# A helical minibinder against the sulfurtransferase TusA

## The starting interface

The starting design is a 90-residue helical minibinder that rests its first and fourth helices against TusA, a sulfurtransferase from Burkholderiales. All structures and binding outcomes described here come from computation, and none has been measured.

Target sequence: MSASDATGGAGELPAHQHEVDATGLNCPLPILRAKKALAQMGSGDVLRVLTTDPNAVRDFQAFSRQTGNALLAQQSDDGRTAHFLRRR

Starting binder sequence: GSEEEEEEEILEEAIAALLAMARQSGNEEVIELVERLKSLKRMSKEERRELFGEIARAVEEMEREGASPQFIRALKDALDFIQDLIEEEQ

Here is the predicted structure of the unmutated complex.
């Protein structure tokens, strides 16, 4: 467990090595951008995806189940949600 | 399978998403232009640039005609994403 936390939010968020800003985008664009990023990452790396689409919470849950990329956490704050996915 | 197969699937899904947005708009010119994106792999680099330019101009015209700013942003983002996917292959 890393002692550093660049985001400064809730205390148990995973460390991440990659980030995608998908705020302002609607289904399916957040998922497609996440898929592209994950394909370029190494196994075990964590992607943080930012969204504002309310449907993204369920979409990333389904995406995790369908692809095997683990959804480690979802944190919503002030109309934004951060989704943390570990590359399988 | 491979990274190339995944990128092709992502490209096809992105084109389908843009086409669905175009059809929702009811703009026949944009719909026809976006349909041509299905043939991107058969186009020269110059033909691709021209097509992306035509789509961008048509979307900007929709914006000037009063289409929802959120809708225009979504169209432009999808178009940019598709363009980025193609440029990475070359």

On binder helix 1, Ile10 lies against target Lys35 and Lys36, Glu13 touches target Leu32 and forms a salt bridge with Lys35, and Ala17 meets target Pro28. On helix 4, Phe81 covers target Leu32, Arg33 and Lys36, while Asp77 and Ala78 touch target Leu25 and Leu29, respectively. Binder Leu85 and Glu88 both reach target Lys36, the first by packing and the second through a salt bridge.

Every mutation is in the binder. Each variant is built on, and compared with, the best design so far, called the reference.

## The surface around target Pro28 and Leu32

With Ala20→Arg, Phe81→Leu and Ile86→Ala together, predicted binding is essentially unchanged, and the starting design remains the reference. Leu81 meets the same target residues as the phenylalanine, suggesting that an aliphatic side chain can serve here. Arg20 only grazes target Pro28, position 86 stays off the interface, and binder Asp77 gains a backbone hydrogen bond with target Arg33.

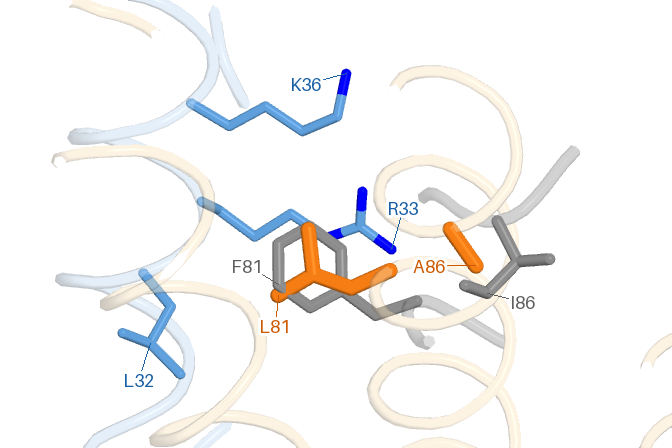
Phe81→Leu and Ile86→Ala with target Leu32, Arg33 and Lys36, showing old side chains in gray, new ones in orange and target residues in blue. In every panel, a dashed line is a polar contact in that particular model; the discussion ignores those that don't recur across predictions.

Gln70→Lys, on helix 4, is predicted to strengthen binding and is carried forward. The glutamine has no lasting contact with the target, and the lysine merely brushes target Asn26. So light a touch does not explain the gain.

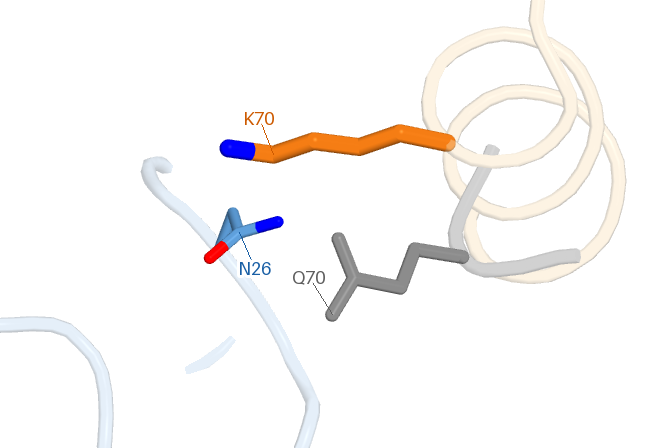
Gln70→Lys beside target Asn26.

The combination of Ile10→Thr, Met21→Phe and Glu89→Leu comes out far behind in the prediction and is discarded. Position 10 exchanges its packing against target Lys35 and Lys36 for contact with Leu32. Phe21 skims target Cys27 and Pro28, which the methionine did not engage, and position 89 remains clear of the target. This variant cannot show which mutation is responsible.

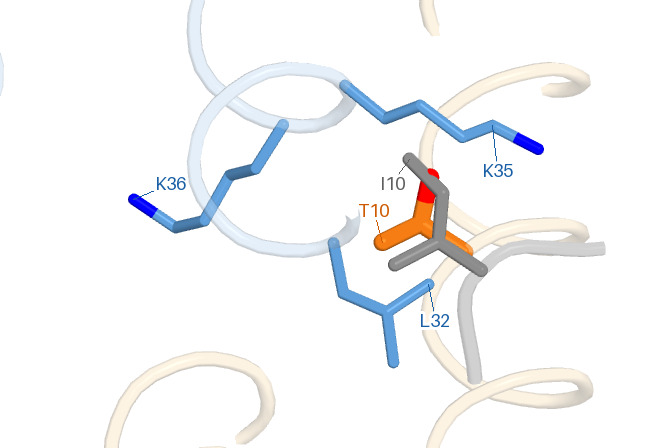
Ile10→Thr with target Leu32, Lys35 and Lys36.

## The amino-terminal end of helix 1

For Ser2→Arg, Glu7→Leu and Leu18→Phe, predicted affinity is higher, and all three enter the reference. None of these positions previously held a contact with the target. Arg2 now hydrogen-bonds to the backbone of target Met41, although it comes near the similarly charged target Arg87. Leu7 settles against target Ala39 and Lys36, whose long carbon chain offers a nonpolar surface, while Phe18 stays out of the interface.

Elsewhere, binder Glu3 meets target Gln40, and binder Glu6 and Asp84 form salt bridges with target Arg87 and Arg33, respectively. The gain plausibly reflects this longer interface, but no single mutation can be credited.

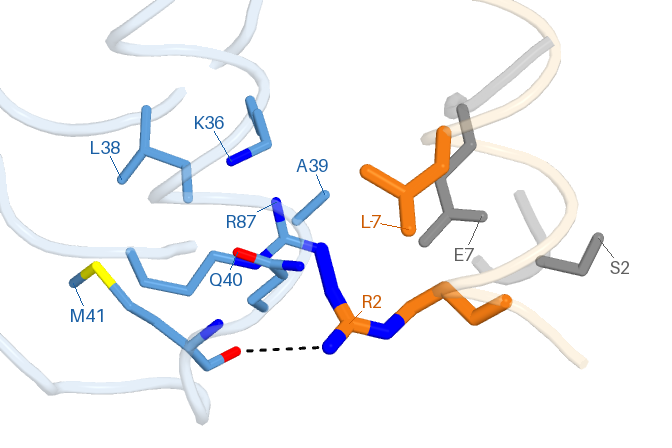
Glu7→Leu and Ser2→Arg with target Lys36, Leu38, Ala39, Gln40, Met41 and Arg87.

## Position 81 and the target helix

Introducing Arg2→Tyr, Glu13→Phe and Phe81→Trp greatly reduces predicted binding, so the reference stands. The variant cannot be placed reliably on the target, and only the former contacts offer clues. The mutations remove the arginine that bonds to target Met41 and the glutamate that pairs with target Lys35. They also put a larger ring where Phe81 fits among target Leu29, Leu32, Arg33 and Lys36. Any of these could contribute.

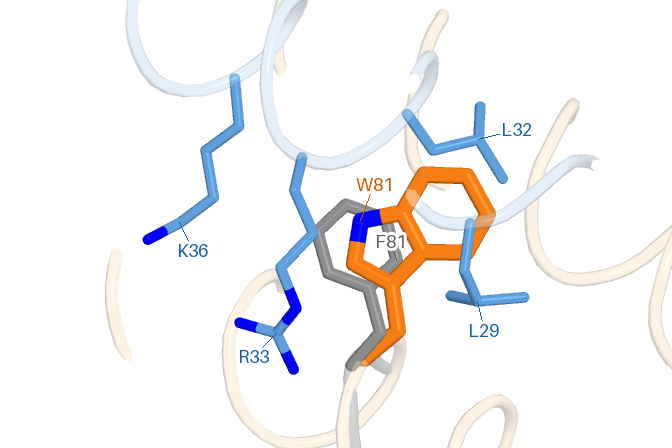
Phe81→Trp, laid onto the reference pose, with target Leu29, Leu32, Arg33 and Lys36.

Phe81→Leu alone leaves predicted affinity about level and is not adopted. The smaller side chain keeps target Leu32 and Arg33 but gives up Leu29 and Lys36, and binder Leu7 also loses Lys36. Binder Asp77 may compensate, since it now touches target Leu29 and engages Arg33 through both a salt bridge and a backbone hydrogen bond.

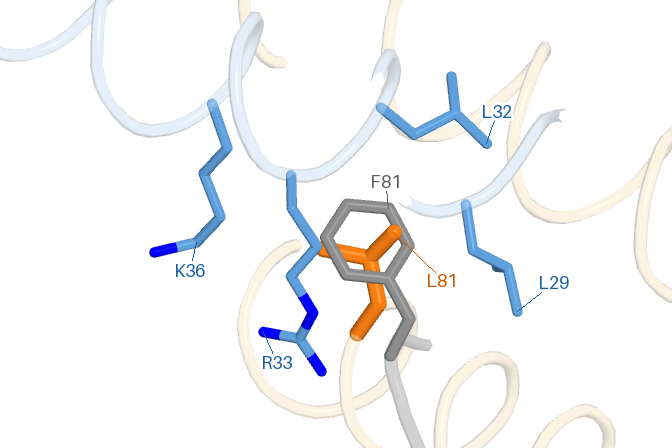
Phe81→Leu with target Leu29, Leu32, Arg33 and Lys36.

Phe81→Tyr is predicted to weaken binding sharply and is rejected. The tyrosine still lies against target Leu32, Arg33 and Lys36, and even hydrogen-bonds to the Leu32 backbone, but it loses Leu29. Binder Glu3, Leu7 and Asp84 also lose their respective contacts with target Gln40, Lys36 and Arg33. Accommodating the hydroxyl probably shifts the binder, at a cost that the new hydrogen bond does not repay.

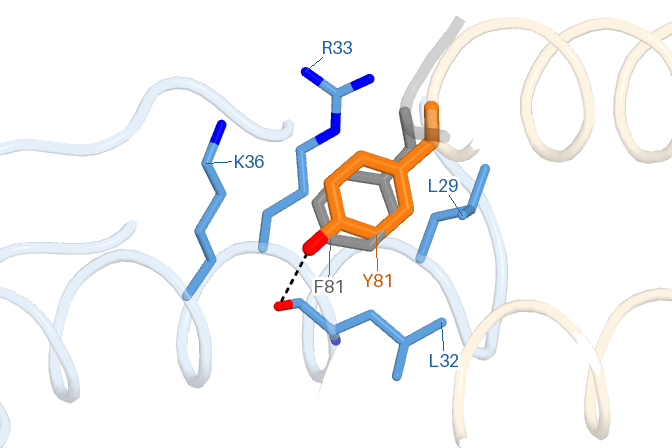
Phe81→Tyr with target Leu29, Leu32, Arg33 and Lys36.

## The contact face of helix 1

With Glu6→Ser, Glu13→His and Ala17→Arg, predicted affinity is much lower, and the mutations are dropped. No dependable binding geometry emerges. In the reference, Glu6 touches target Ala39 and pairs with Arg87, Glu13 touches target Leu32 and pairs with Lys35, and Ala17 sits lightly against target Pro28. Replacing both acids while adding an arginine likely makes the helix a poorer match for this positively charged surface.

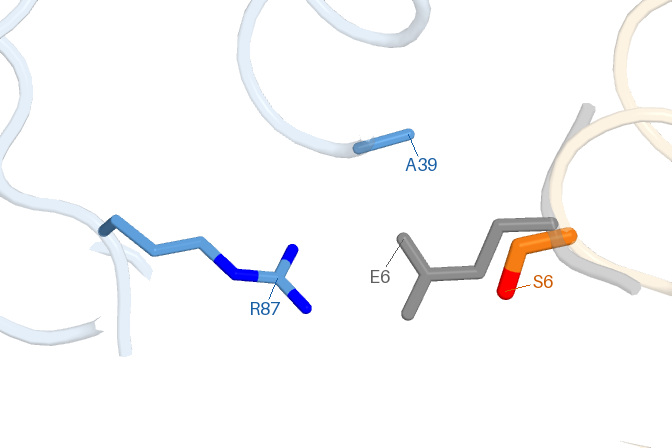
Glu6→Ser, laid onto the reference pose, with target Ala39 and Arg87.

The single mutation Ile10→Trp falls far behind in the prediction and is not kept. The isoleucine fits against target Lys35 and Lys36, whereas the tryptophan variant has no trustworthy placement on the target. The likeliest reading is that the space between the helices is too narrow for an indole ring.

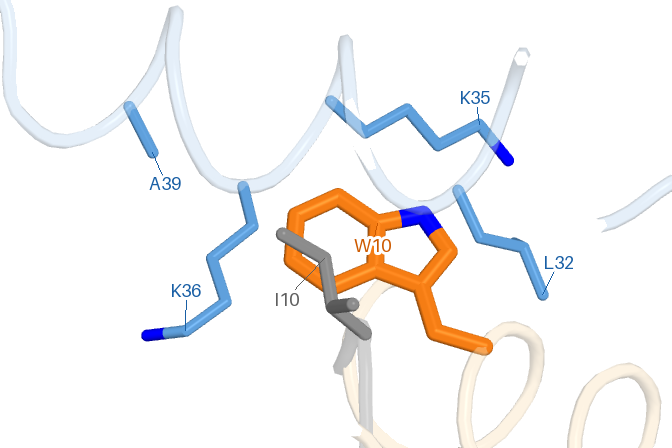
Ile10→Trp with target Leu32, Lys35, Lys36 and Ala39.

Combining Arg2→Glu, Glu6→Asp and Ile10→Phe strongly reduces predicted binding, and the reference is retained. Here too the position of the binder is uncertain. Glutamate cannot donate the hydrogen bond that Arg2 makes to target Met41, aspartate has less reach toward target Arg87, and phenylalanine may crowd target Lys35 and Lys36. These possible costs cannot be separated.

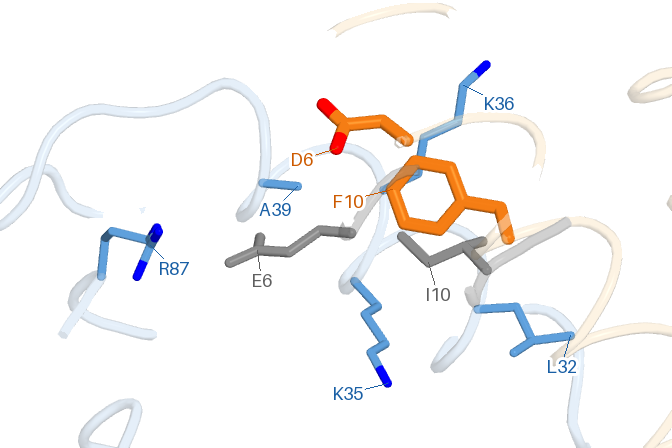
Ile10→Phe and Glu6→Asp with target Leu32, Lys35, Lys36, Ala39 and Arg87.

When Ile10→Thr is made alone, predicted binding is improved, and this variant becomes the reference. Threonine makes only glancing contact with target Leu32, Lys35 and Lys36, in place of the isoleucine's firmer packing against the lysines. Binder Arg2 now lies along target Arg87 and hydrogen-bonds to target Ser43 and the Arg88 backbone. Binder Glu6 leaves target Ala39 and pairs with both target arginines.

A smaller residue may let the end of helix 1 seat more favorably. The earlier loss with Thr10 therefore probably arose from the accompanying mutations, or from the different sequence in which it was made.

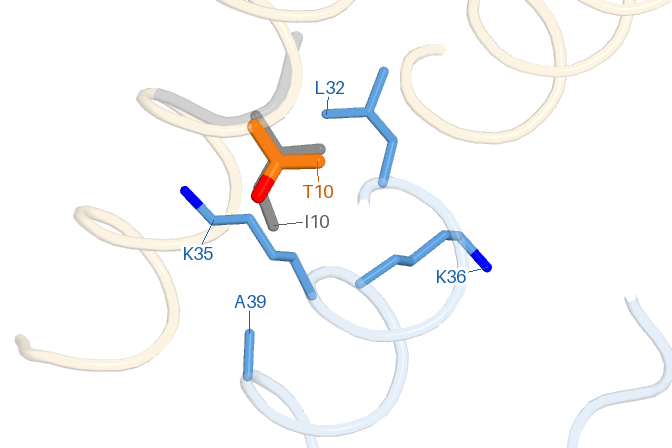
Ile10→Thr with target Leu32, Lys35, Lys36 and Ala39.

## The hydrophobic patch and its charged flanks

In the Thr10 background, Phe81→Tyr gives a much lower predicted affinity and is set aside. The phenylalanine spans target Leu29, Leu32, Arg33 and Lys36, but with tyrosine the complex cannot be modelled with confidence. A large loss in both backgrounds suggests that this site has little tolerance for a hydroxyl at the tip of the ring.

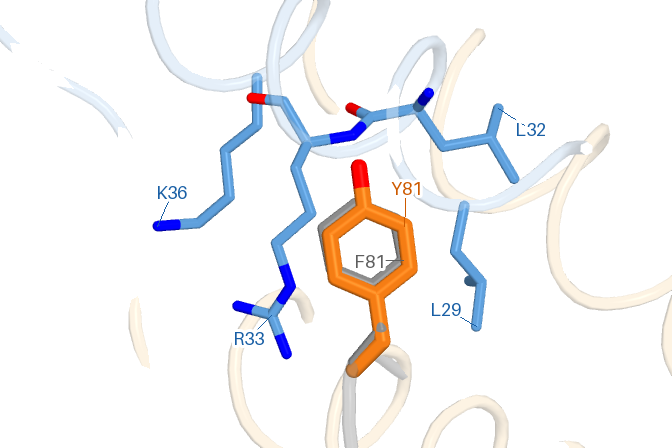
Phe81→Tyr, laid onto the reference pose, with target Leu29, Leu32, Arg33 and Lys36.

Glu6→Gly is predicted to weaken binding considerably, so the glutamate stays. Its salt bridges with target Arg87 and Arg88 disappear, and glycine supplies no contact in their place. Binder Arg2 also withdraws from target Ser43 and Arg87. The acid may help Arg2 sit beside the target's arginines by offsetting their shared positive charge.

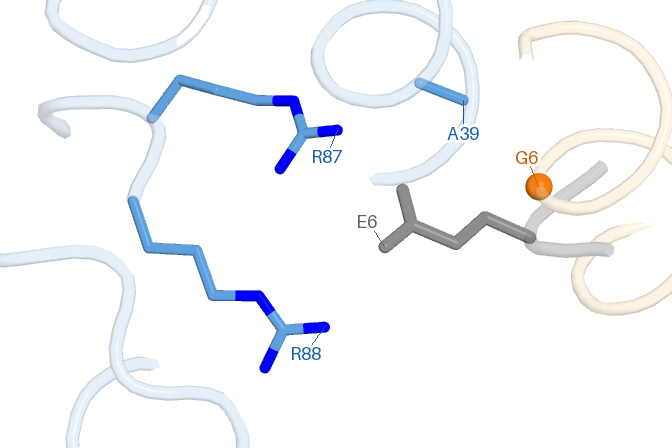
Glu6→Gly with target Ala39, Arg87 and Arg88.

Asp84→Glu makes no appreciable difference to predicted binding and is not taken forward. Either acid forms the salt bridge with target Arg33, whose flexible side chain can presumably adjust to the extra methylene.

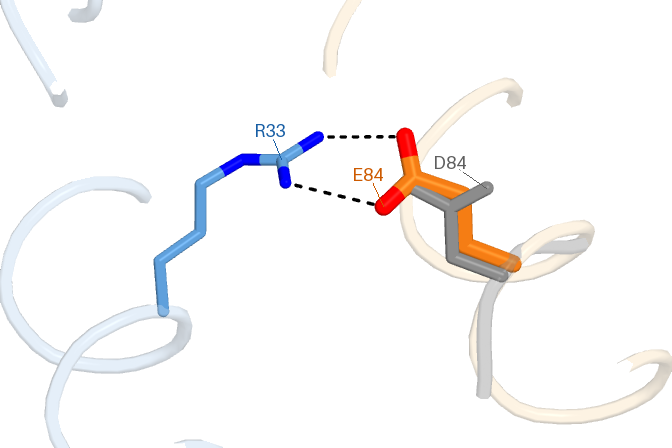
Asp84→Glu opposite target Arg33.

For Ala74→Asp, predicted affinity is about the same, and the reference is unchanged. Where alanine has no regular partner, aspartate hydrogen-bonds to the side chain and backbone of target Asn26 and touches target Leu29. Binder Met21 and Asp77 also reach that leucine, and Asp77 takes over the salt bridge to target Arg33 from binder Asp84. The added contacts may be offset by the cost of stripping water from a carboxylate.

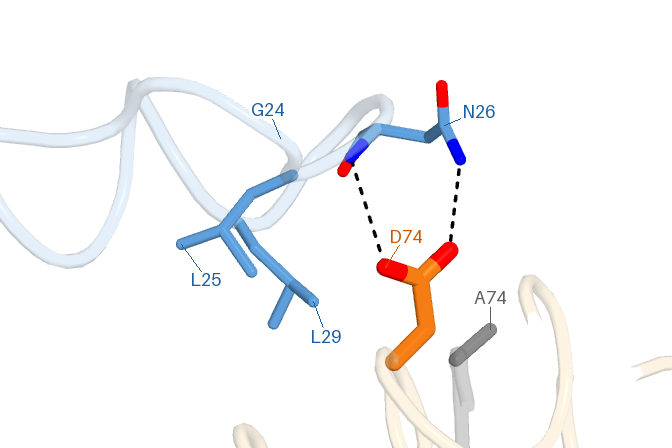
Ala74→Asp with target Gly24, Leu25, Asn26 and Leu29.

## Helix 3

Glu50→Ala draws level with the reference in the prediction and does not replace it. Neither side chain engages the target, consistent with this part of helix 3 playing no direct role in recognition.

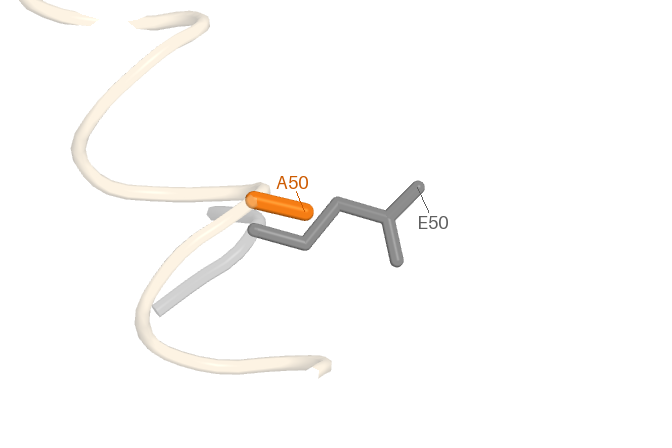
Glu50→Ala, with no target residue near enough to be drawn.

## Helix 1 opposite target Lys35 and Arg87

After Thr10→Val, predicted binding is essentially unchanged, and threonine is retained. Valine rests more fully against target Lys35 and Lys36, while binder Glu6 and Glu13 add packing against target Ala39 and Lys35, respectively. Binder Arg2 trades its hydrogen bonds with target Ser43 and Arg88 for one to the Met41 backbone. Because valine and threonine are similar in shape, small size appears to matter more here than the hydroxyl.

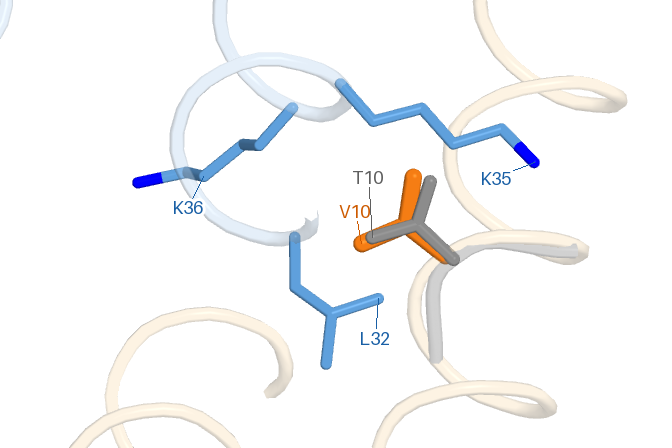
Thr10→Val with target Leu32, Lys35 and Lys36.

Glu6→Ser on its own comes out far behind in the prediction and is discarded. Serine cannot form the salt bridges with target Arg87 and Arg88 and only brushes target Lys35. As with glycine, binder Arg2 loses its hold on target Ser43 and Arg87. The agreement points to the missing carboxylate, rather than glycine's flexibility alone, as the cause of both losses.

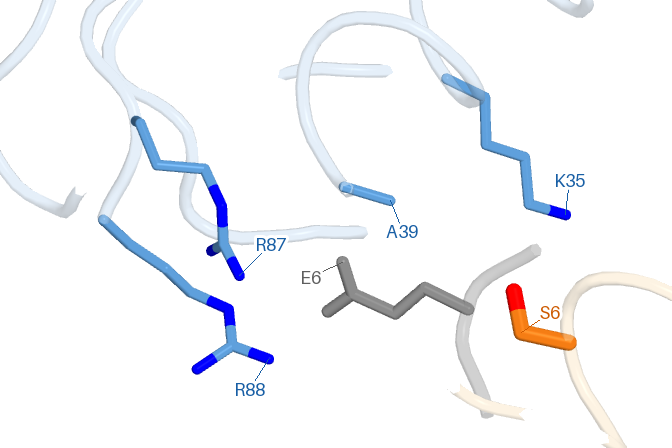
Glu6→Ser with target Lys35, Ala39, Arg87 and Arg88.

## The resulting complex

The best design overall carries Ser2→Arg, Glu7→Leu, Ile10→Thr, Leu18→Phe and Gln70→Lys. Its predicted affinity is far higher than that of the starting design, and its interface is modelled with confidence.

Final binder sequence: GREEEELEETLEEAIAAFLAMARQSGNEEVIELVERLKSLKRMSKEERRELFGEIARAVEEMEREGASPKFIRALKDALDFIQDLIEEEQ

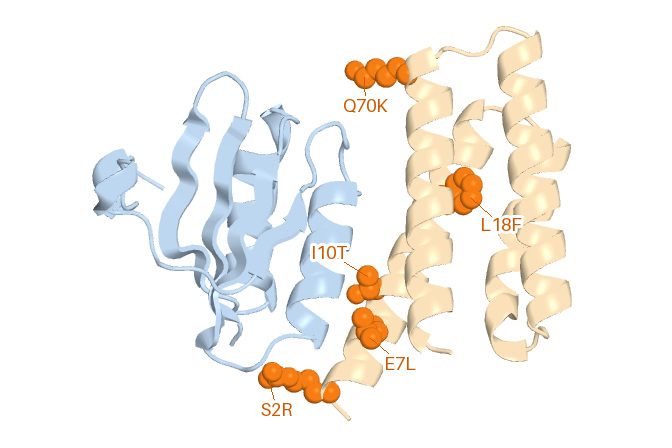
The final complex, with the target in pale blue, the binder in pale orange and the side chains that differ from the start as orange spheres.

## What TusA favors in a binder

The predictions favor nonpolar packing along the target helix, flanked by acids that meet the target's lysines and arginines. Binder position 81 suits phenylalanine or leucine against target Leu32 and Arg33. Position 10, facing target Lys35 and Lys36, suits a small branched residue such as threonine or valine. Leu7 and Leu85 add nonpolar contact with target Lys36.

Among the binder's acids, Glu6 has the clearest support, pairing with target Arg87 and Arg88. Position 84 accepts either acid opposite target Arg33. Glu13 and Glu88 pair with target Lys35 and Lys36, respectively, though neither is tested alone. Binder Arg2 extends the interface to the target's loops, with Leu7 and Phe18 sharing the credit for the associated gain, and Lys70 is favored for reasons the contacts leave unclear.

The predictions argue against tyrosine at position 81, bulky aromatics at position 10 and small uncharged residues at position 6. They also caution against judging a mutation by its new hydrogen bonds, which leave predicted affinity level at position 74 and accompany a large loss at position 81.